Side-chain requirements of a nanobody against a CdiI-domain protein

The site considered here posed a problem of mixed chemistry: nonpolar side chains on the target's helices had to be covered, while neighboring charged groups and the exposed backbone of a loop needed polar partners in place of water. The target was a CdiI immunity protein domain-containing protein from Microbacterium hydrocarbonoxydans, and the binder was a nanobody of 112 residues. None of the nanobodies was made or assayed, so every structure and every effect on binding is a prediction.

Target sequence: MLRALVTWDGDPAQLTRELLSSPPFVRSGLVVLRLQDIDAAIRRFVSGRASAEDLADWAECVHTVEDIDLDDAARDLIAQALFELSTPELFGSMEDISTSLLRRISSS

Starting nanobody: EVQLVESGGGLVQAGGSLRLSCVASGITLSDKIMAWYRQPPGNERDWVATIYGDISKDADSVKGRFTVSRDNAKNTLYLQMNSLEPEDTATYYCWDWSQKIWGQGTLVTVSS

This is the structural model for those sequences.
């Protein structure tokens, strides 16, 4: 369930509802979100396989679940990416946000 | 170890003001995405405001009344709450987006 949400293997909103309805001790096994997961999600949008709204929803869902941890090696960039993707109205078009993030990921 | 400690809560009359503080240790706040959430009695935790660099976003329910800010020299996040209403009664938490860590909370009670 956690890994499916991180890899966008299913509907993020439904996966999140199922995860949040479970008791915390049943959700014991942490999953780590890494830069490659962010990269893959962005490329799903860039290739036309997901809408800007879909990408924003995925980012919000992923950040909402406490049991998904962020990779220590890139924790700040991952958090920045999730914030920018989930609140695009503060940063511009999803196309511009995606272009900026892909550059930042490749240079990290 | 990263810790977030909220303070400044208390009892205030409607129309009044409070400033909440969240002191961080184990991290430097200046380049972090930080947020305030609140949990009204018997309800789920609700997002209040987020700050990232010089950019901030507020929930519609507090727009124009609450201001999030930080003082990098003191490593402290603030929430200035004005024109308080009884519906603002809640335990207020600060949240570190990158560490996914909550503080212990500070209770704000707004009486009519």
């Amino acid at each position: 369930m956690l890994r499916a949400l991180v890899t966008w293997d299913g509907d993020p909103a439904q996966l999140t509802r199922e995860l949040l309805s479970s008791p915390p001790f049943v959700r014991s096994g942490l999953v780590v979100l890494r830069l490659q997961d962010i990269d893959a999600a962005i490329r799903r949008f860039v290739s036309g396989r997901a809408s800007a709204e879909d990408l924003a929803d995925w980012a919000e869902c992923v950040h909402t679940v406490e049991d998904i941890d962020l990779d220590d090696a890139a924790r700040d960039l991952i958090a920045q990416a999730l914030f920018e993707l989930s609140t695009p109205e503060l940063f511009g078009s999803m196309e511009d946000i995606s272009t900026s993030l892909l550059r930042r990921i490749s240079s990290s | 170890e990263v810790q977030l400690v909220e303070s400044g809560g208390g009892l205030v009359q409607a129309g009044g003001s409070l400033r909440l503080s969240c002191v961080a240790s184990g991290i430097t706040l200046s380049d972090k995405i930080m947020a305030w959430y609140r949990q009204p009695p018997g309800n789920e935790r609700d997002w209040v405001a987020t700050i990232y660099g010089d950019i901030s976003k507020d929930a519609d329910s507090v727009k124009g009344r609450f201001t999030v800010s930080r003082d990098n020299a003191k490593n402290t996040l603030y929430l200035q709450m004005n024109s308080l209403e009884p519906e603002d009664t809640a335990t207020y938490y600060c949240w570190d987006w990158s560490q996914k860590i909550w503080g212990q909370g500070t209770l704000v009670t707004v009486s009519s």

Numbering runs sequentially along each chain and follows no antibody scheme. In the starting model, the binder's Ile33, Thr50, Tyr52 and Trp97 surrounded the target's Phe83. At the margins, binder Lys32 and Lys57 formed salt bridges with target Asp76 and Glu89, respectively, and framework Trp102 hydrogen-bonded to target Glu66. Each candidate was compared with the parent sequence, meaning the best design at that point.

The replacement Ile33Phe, in CDR1, was predicted to be harmful. Isoleucine had rested against the target's Ala79, Gln80 and Phe83, whereas the phenylalanine candidate could not be placed reliably on the target. Both residues are hydrophobic, so the likelier difficulty was fitting a ring against this helix.

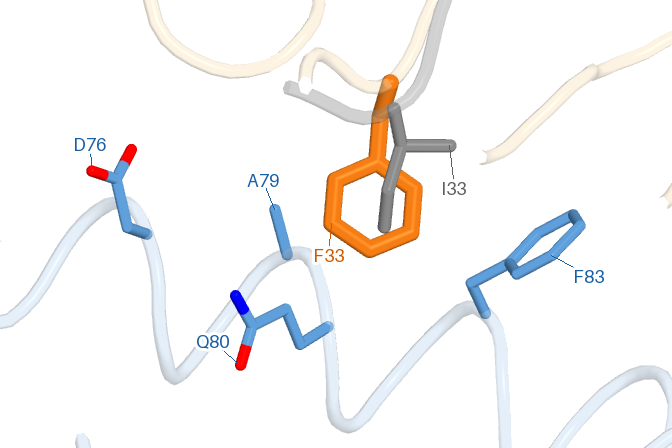
Ile33Phe near target Ala79, Gln80 and Phe83, with the old side chain in gray, the new one in orange and the target's residues in blue. In every panel, a dashed line is a polar contact in that particular model; only those that persist from model to model count as bonds in the text.

Ile55Val, in CDR2, was predicted to be harmless but brought no gain. Valine kept the isoleucine's contacts with target Leu90 and Phe91 and added Phe83, while two CDR3 contacts with target His63 disappeared. The extra carbon of isoleucine seemed dispensable, and the parent sequence was retained.

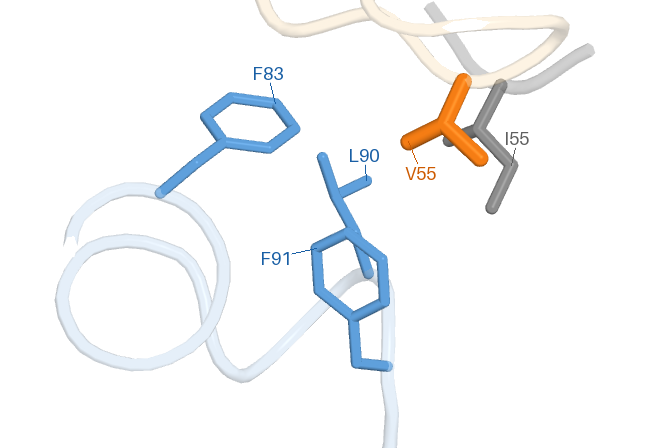
Ile55Val beside target Phe83, Leu90 and Phe91.

The calculation strongly favored Lys100Arg, in CDR3, and this candidate became the parent sequence. Lysine had donated hydrogen bonds to the backbone of target His63, Val65 and Ile68, where a helix gives way to a loop. Arginine kept all three partners and also lay against target Leu70. Its broad, flat guanidinium group was probably better suited to bridging several carbonyls while covering nonpolar surface. Elsewhere, binder Ser98 gained a hydrogen bond to target Asp76, and binder Tyr52 lost touch with Phe91.

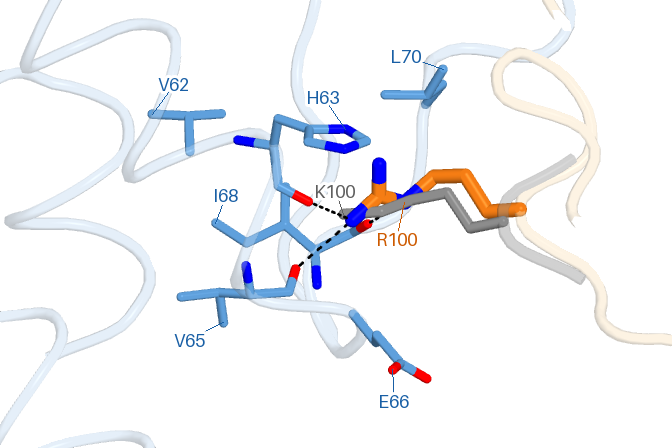
Lys100Arg among target His63, Val65, Ile68 and Leu70.

A candidate combining Tyr52Gly and Ser98Asp scored far below the parent sequence and had no dependable binding geometry. Glycine removed the CDR2 ring that had covered target Gln80 and Phe83. Aspartate put a negative charge where serine had hydrogen-bonded to target Asp76, inviting repulsion despite the nearby Arg75. Either change could have been responsible.

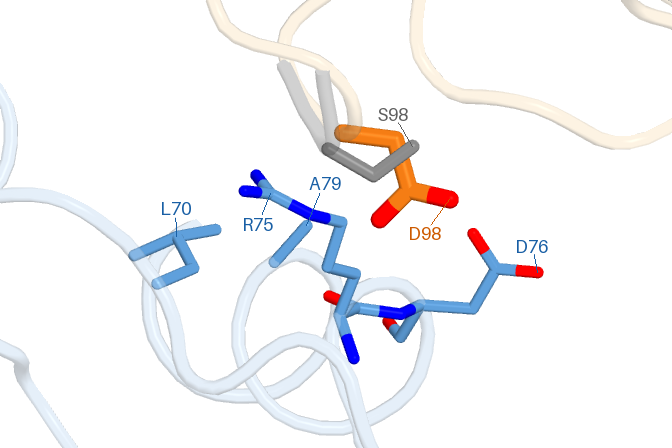
Ser98Asp, laid onto the earlier design's pose, with target Arg75 and Asp76.

Together, Ile33Arg, Thr50Asn, Tyr52Leu and Arg100Ser were predicted to be very harmful. The model of the complex was too uncertain for new contacts to be assigned. Three of the replacements altered the binder's cover over target Phe83, one of them adding a charge, and serine was probably too short to reach the loop backbone as arginine had. Their individual effects could not be separated.

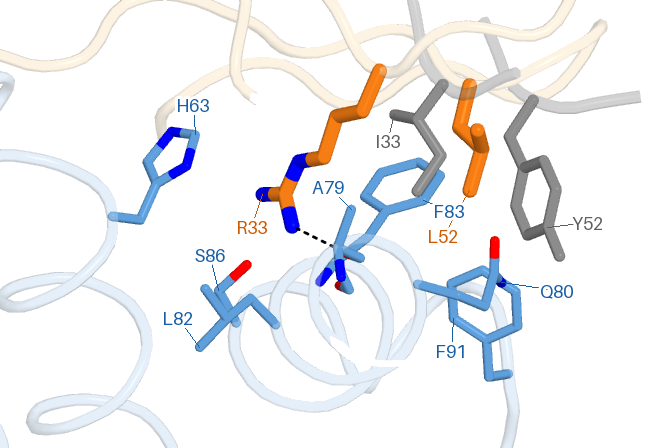
Ile33Arg and Tyr52Leu near target Ala79, Gln80, Phe83 and Phe91.

The combination of Lys32Ser, Tyr52Ile, Ser98Pro and Arg100Gly was also strongly disfavored, with no credible docked arrangement. It removed the lysine that paired with target Asp76, the hydroxyl that bonded to the same residue, the ring on Phe83 and the arginine at the loop. Proline may additionally have constrained CDR3, but no single cause could be identified.

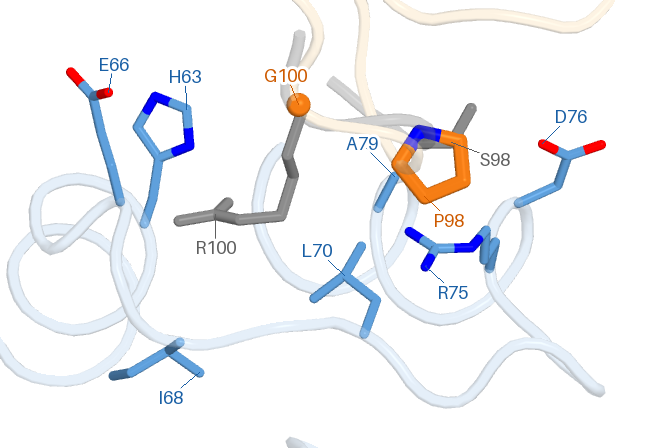
Arg100Gly and Ser98Pro, laid onto the earlier design's pose, near target His63, Ile68, Arg75 and Asp76.

Ile33Thr with Trp97His scored far below the parent sequence, and again the binder's position was unresolved. The tryptophan, in CDR3, had spanned target His63, Leu82 and Phe83, and the isoleucine had also touched Phe83. Making both residues smaller and more polar plausibly left this hydrophobic patch poorly covered.

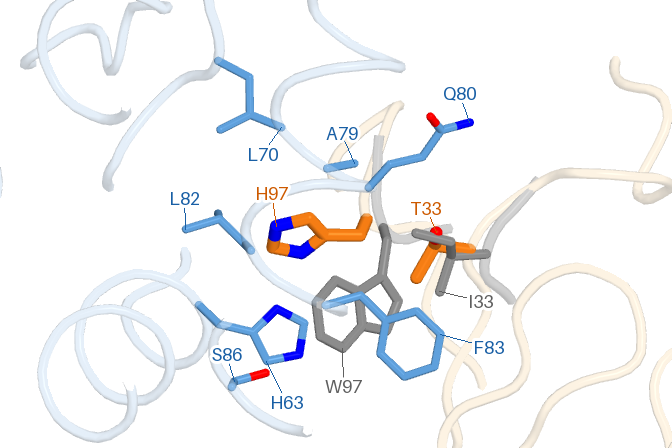
Trp97His and Ile33Thr with target His63, Ala79, Leu82 and Phe83.

Ile55Lys scored level with the parent sequence and was not adopted at this stage. The lysine preserved contact with target Leu90 and Phe91, presumably through its methylene chain, and added a hydrogen bond to the Leu90 backbone. Binder Lys57 meanwhile lost contact with Leu90. Tolerance of both valine and lysine suggested that position 55 lay at a permissive edge of the interface.

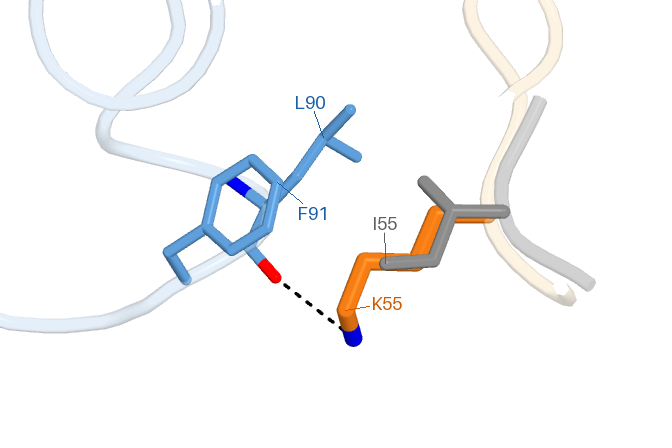
Ile55Lys beside target Leu90 and Phe91.

A candidate carrying Ile33Val, Tyr52Leu, Ile55Lys and Ser98Ala was favored by the calculation, and all four replacements passed into the parent sequence. Valine kept the target's Ala79, Gln80 and Phe83 as partners, leucine held Gln80 and Phe83 and reached Phe91, and lysine again bonded to the Leu90 backbone. Alanine gave up the hydrogen bond to target Asp76 but preserved the main-chain bond to Arg75. The backbone of binder Asp31 now hydrogen-bonded to target Gln80, and binder Arg100 exchanged the backbone of His63 for that of Glu66. Smaller side chains may have let the binder settle closer, although this comparison could credit none of them individually.

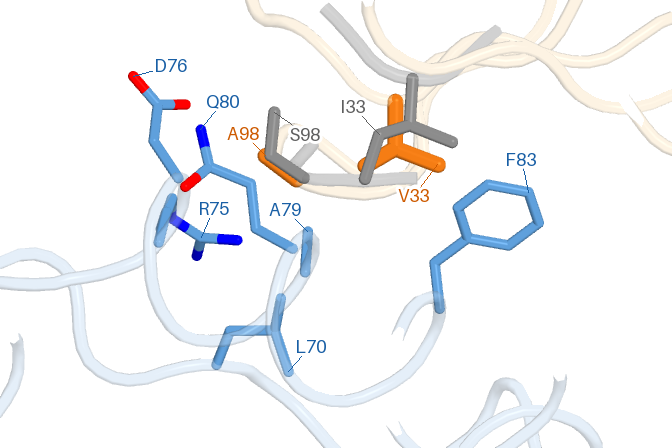
Ser98Ala and Ile33Val near target Arg75, Asp76, Ala79, Gln80 and Phe83.

Thr50Ile with Arg100Leu was predicted to be harmful. Isoleucine, in CDR2, met target Phe83 just as threonine had. Leucine, however, only grazed target Ile68, Asp69, Leu70 and Arg75, and its side chain could donate none of arginine's hydrogen bonds. That loss was the likelier cause, and a new contact between binder Ala98 and target Asp76 did not offset it.

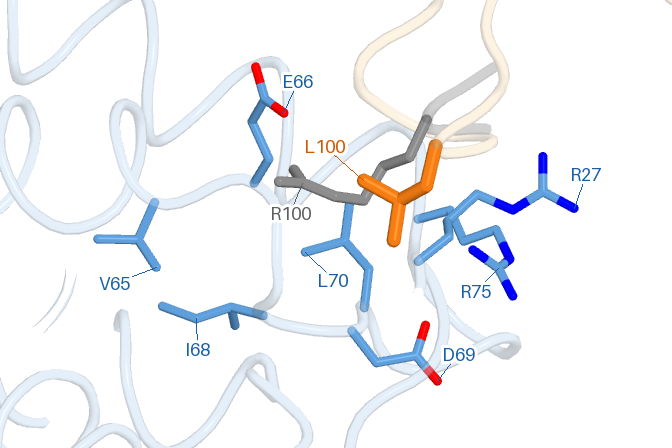
Arg100Leu near target Ile68, Asp69, Leu70 and Arg75.

The calculation strongly disfavored Lys57Pro combined with Arg100Ser, and yielded no trustworthy complex. The CDR2 lysine had touched target Thr87 and paired with Glu89, while the arginine had held the loop backbone. The candidate thus gave up polar attachments at both ends of the site, and proline may also have distorted CDR2.

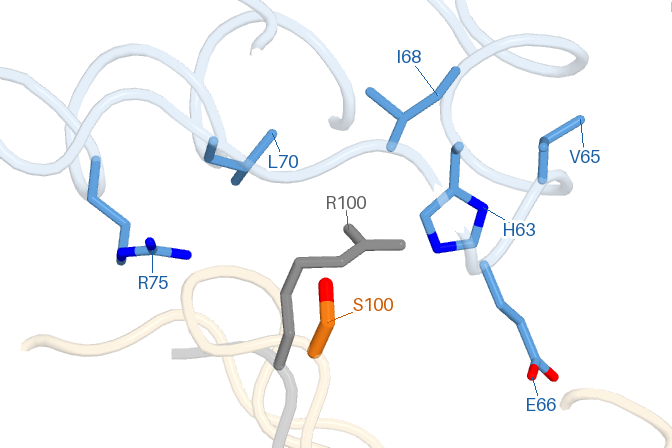
Arg100Ser with target Val65, Glu66, Ile68 and Leu70.

Asp31Gly with Ser56Ile scored above the parent sequence and replaced it. Glycine, in CDR1, kept the main-chain hydrogen bond to target Gln80, and isoleucine, in CDR2, only brushed Leu90, as serine had. Binder Arg100 returned from target Glu66 to the His63 backbone. These contacts did not explain the gain, although removing a negative charge opposite an acidic helix may have contributed.

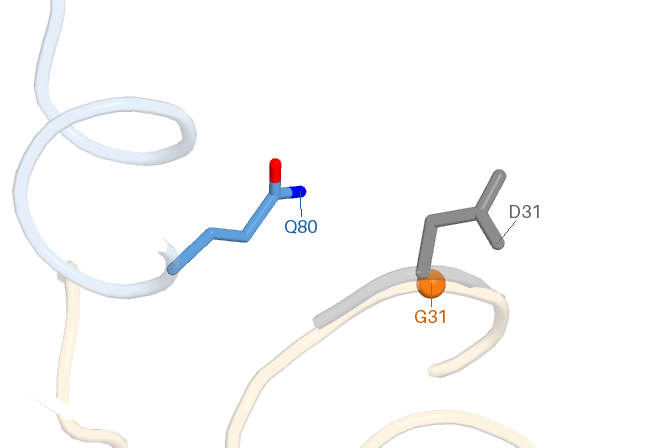
Asp31Gly beside target Gln80.

Trp97His, now on its own, was predicted to be harmful. Histidine hydrogen-bonded to target His63 and touched Ala79, but abandoned Leu82 and Phe83. Binder Lys57 picked up Phe83, while Arg100 lost its bond to the His63 backbone. A new polar interaction was apparently a poor exchange for the broad surface of the indole.

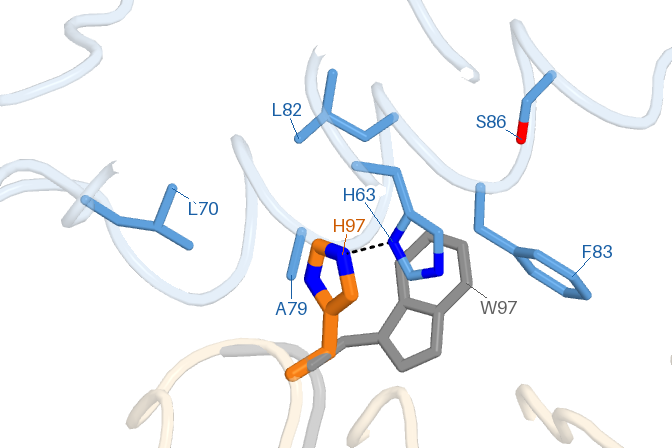
Trp97His among target His63, Ala79, Leu82 and Phe83.

Restoring two starting residues, through Val33Ile and Leu52Tyr, gave a candidate that scored far below the parent sequence. Both side chains kept their target partners, and tyrosine even added a hydrogen bond to Glu84. The main-chain bond from binder Gly31 to target Gln80 was lost, however, suggesting that added bulk had shifted CDR1.

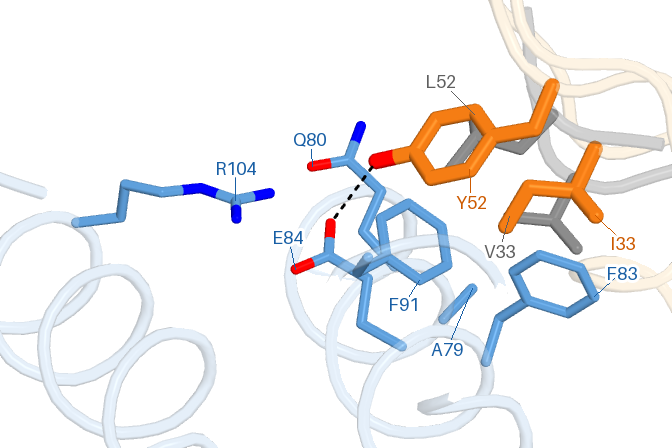
Leu52Tyr and Val33Ile with target Gln80, Phe83, Glu84 and Phe91.

Trp97Ile was disfavored by the calculation. Like histidine, isoleucine touched target His63 and Ala79 but missed Leu82 and Phe83, and binder Arg100 lost its bonds to the backbone of both His63 and Val65. Since a polar ring and an aliphatic side chain fell short in the same way, the position seemed to need tryptophan's reach as well as its hydrophobicity.

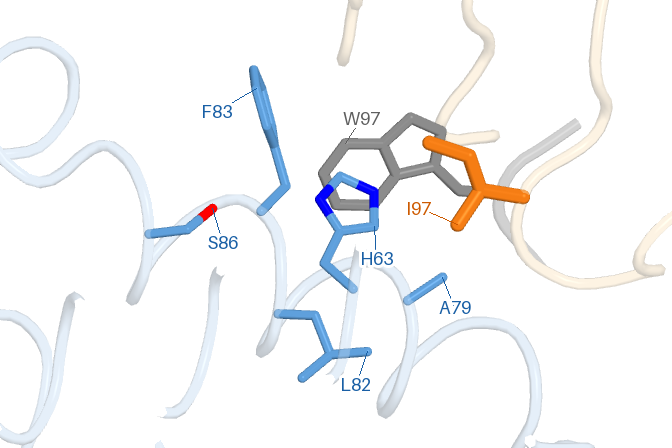
Trp97Ile among target His63, Ala79, Leu82 and Phe83.

Val33Ile alone was predicted to be very harmful. Isoleucine touched the same target residues as valine, Ala79, Gln80 and Phe83, yet the bond from binder Gly31 to Gln80 again disappeared. One additional carbon was therefore enough for a large penalty in this background, perhaps because it held CDR1 off the helix. The result supported a role for valine in the earlier four-residue gain and left the effect of tyrosine at position 52 unsettled.

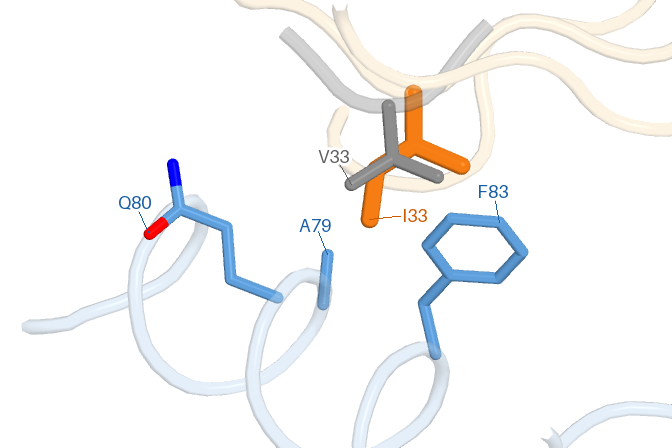
Val33Ile against target Ala79, Gln80 and Phe83.

Lys57Asn with Ala98Tyr scored far below the parent sequence, and its placement on the target was uncertain. Asparagine could not sustain the salt bridge to target Glu89, and tyrosine put a large ring where alanine had sat against Arg75. Lost charge pairing, crowding or both could have been at fault.

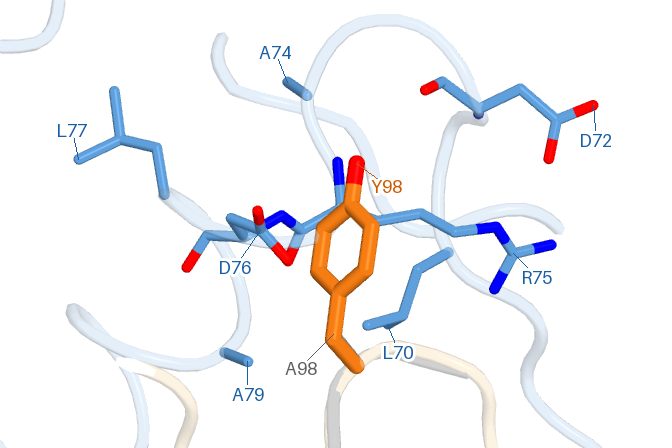
Ala98Tyr, laid onto the earlier design's pose, near target Leu70, Arg75, Asp76 and Ala79.

The best design overall carried Asp31Gly, Ile33Val, Tyr52Leu, Ile55Lys, Ser56Ile, Ser98Ala and Lys100Arg. It scored far above the starting nanobody, and its interface was predicted with confidence.

Final nanobody: EVQLVESGGGLVQAGGSLRLSCVASGITLSGKVMAWYRQPPGNERDWVATILGDKIKDADSVKGRFTVSRDNAKNTLYLQMNSLEPEDTATYYCWDWAQRIWGQGTLVTVSS

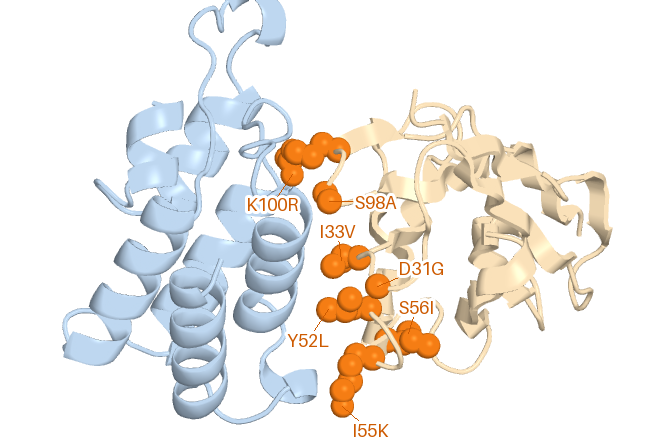
The whole final complex, with the target in pale blue, the binder in pale orange and the side chains that differ from the start as orange spheres.

Taken together, the predictions favored closely fitted nonpolar cover over the target's Phe83, flanked by positively charged side chains. The clearest preferences in the binder were arginine at position 100 for the loop backbone and Leu70, tryptophan at 97 for His63, Leu82 and Phe83, and valine at 33, which left room for the CDR1 backbone to meet Gln80. Leucine at 52, a small residue at 98 and the lysines at 32 and 57, paired with target Asp76 and Glu89, were supported only by combined replacements. Position 55 accepted aliphatic residues or lysine. The calculations argued against added bulk at 33, smaller side chains at 97 and the loss of a long hydrogen-bond donor at 100, and a new hydrogen bond elsewhere was no assurance of better predicted binding.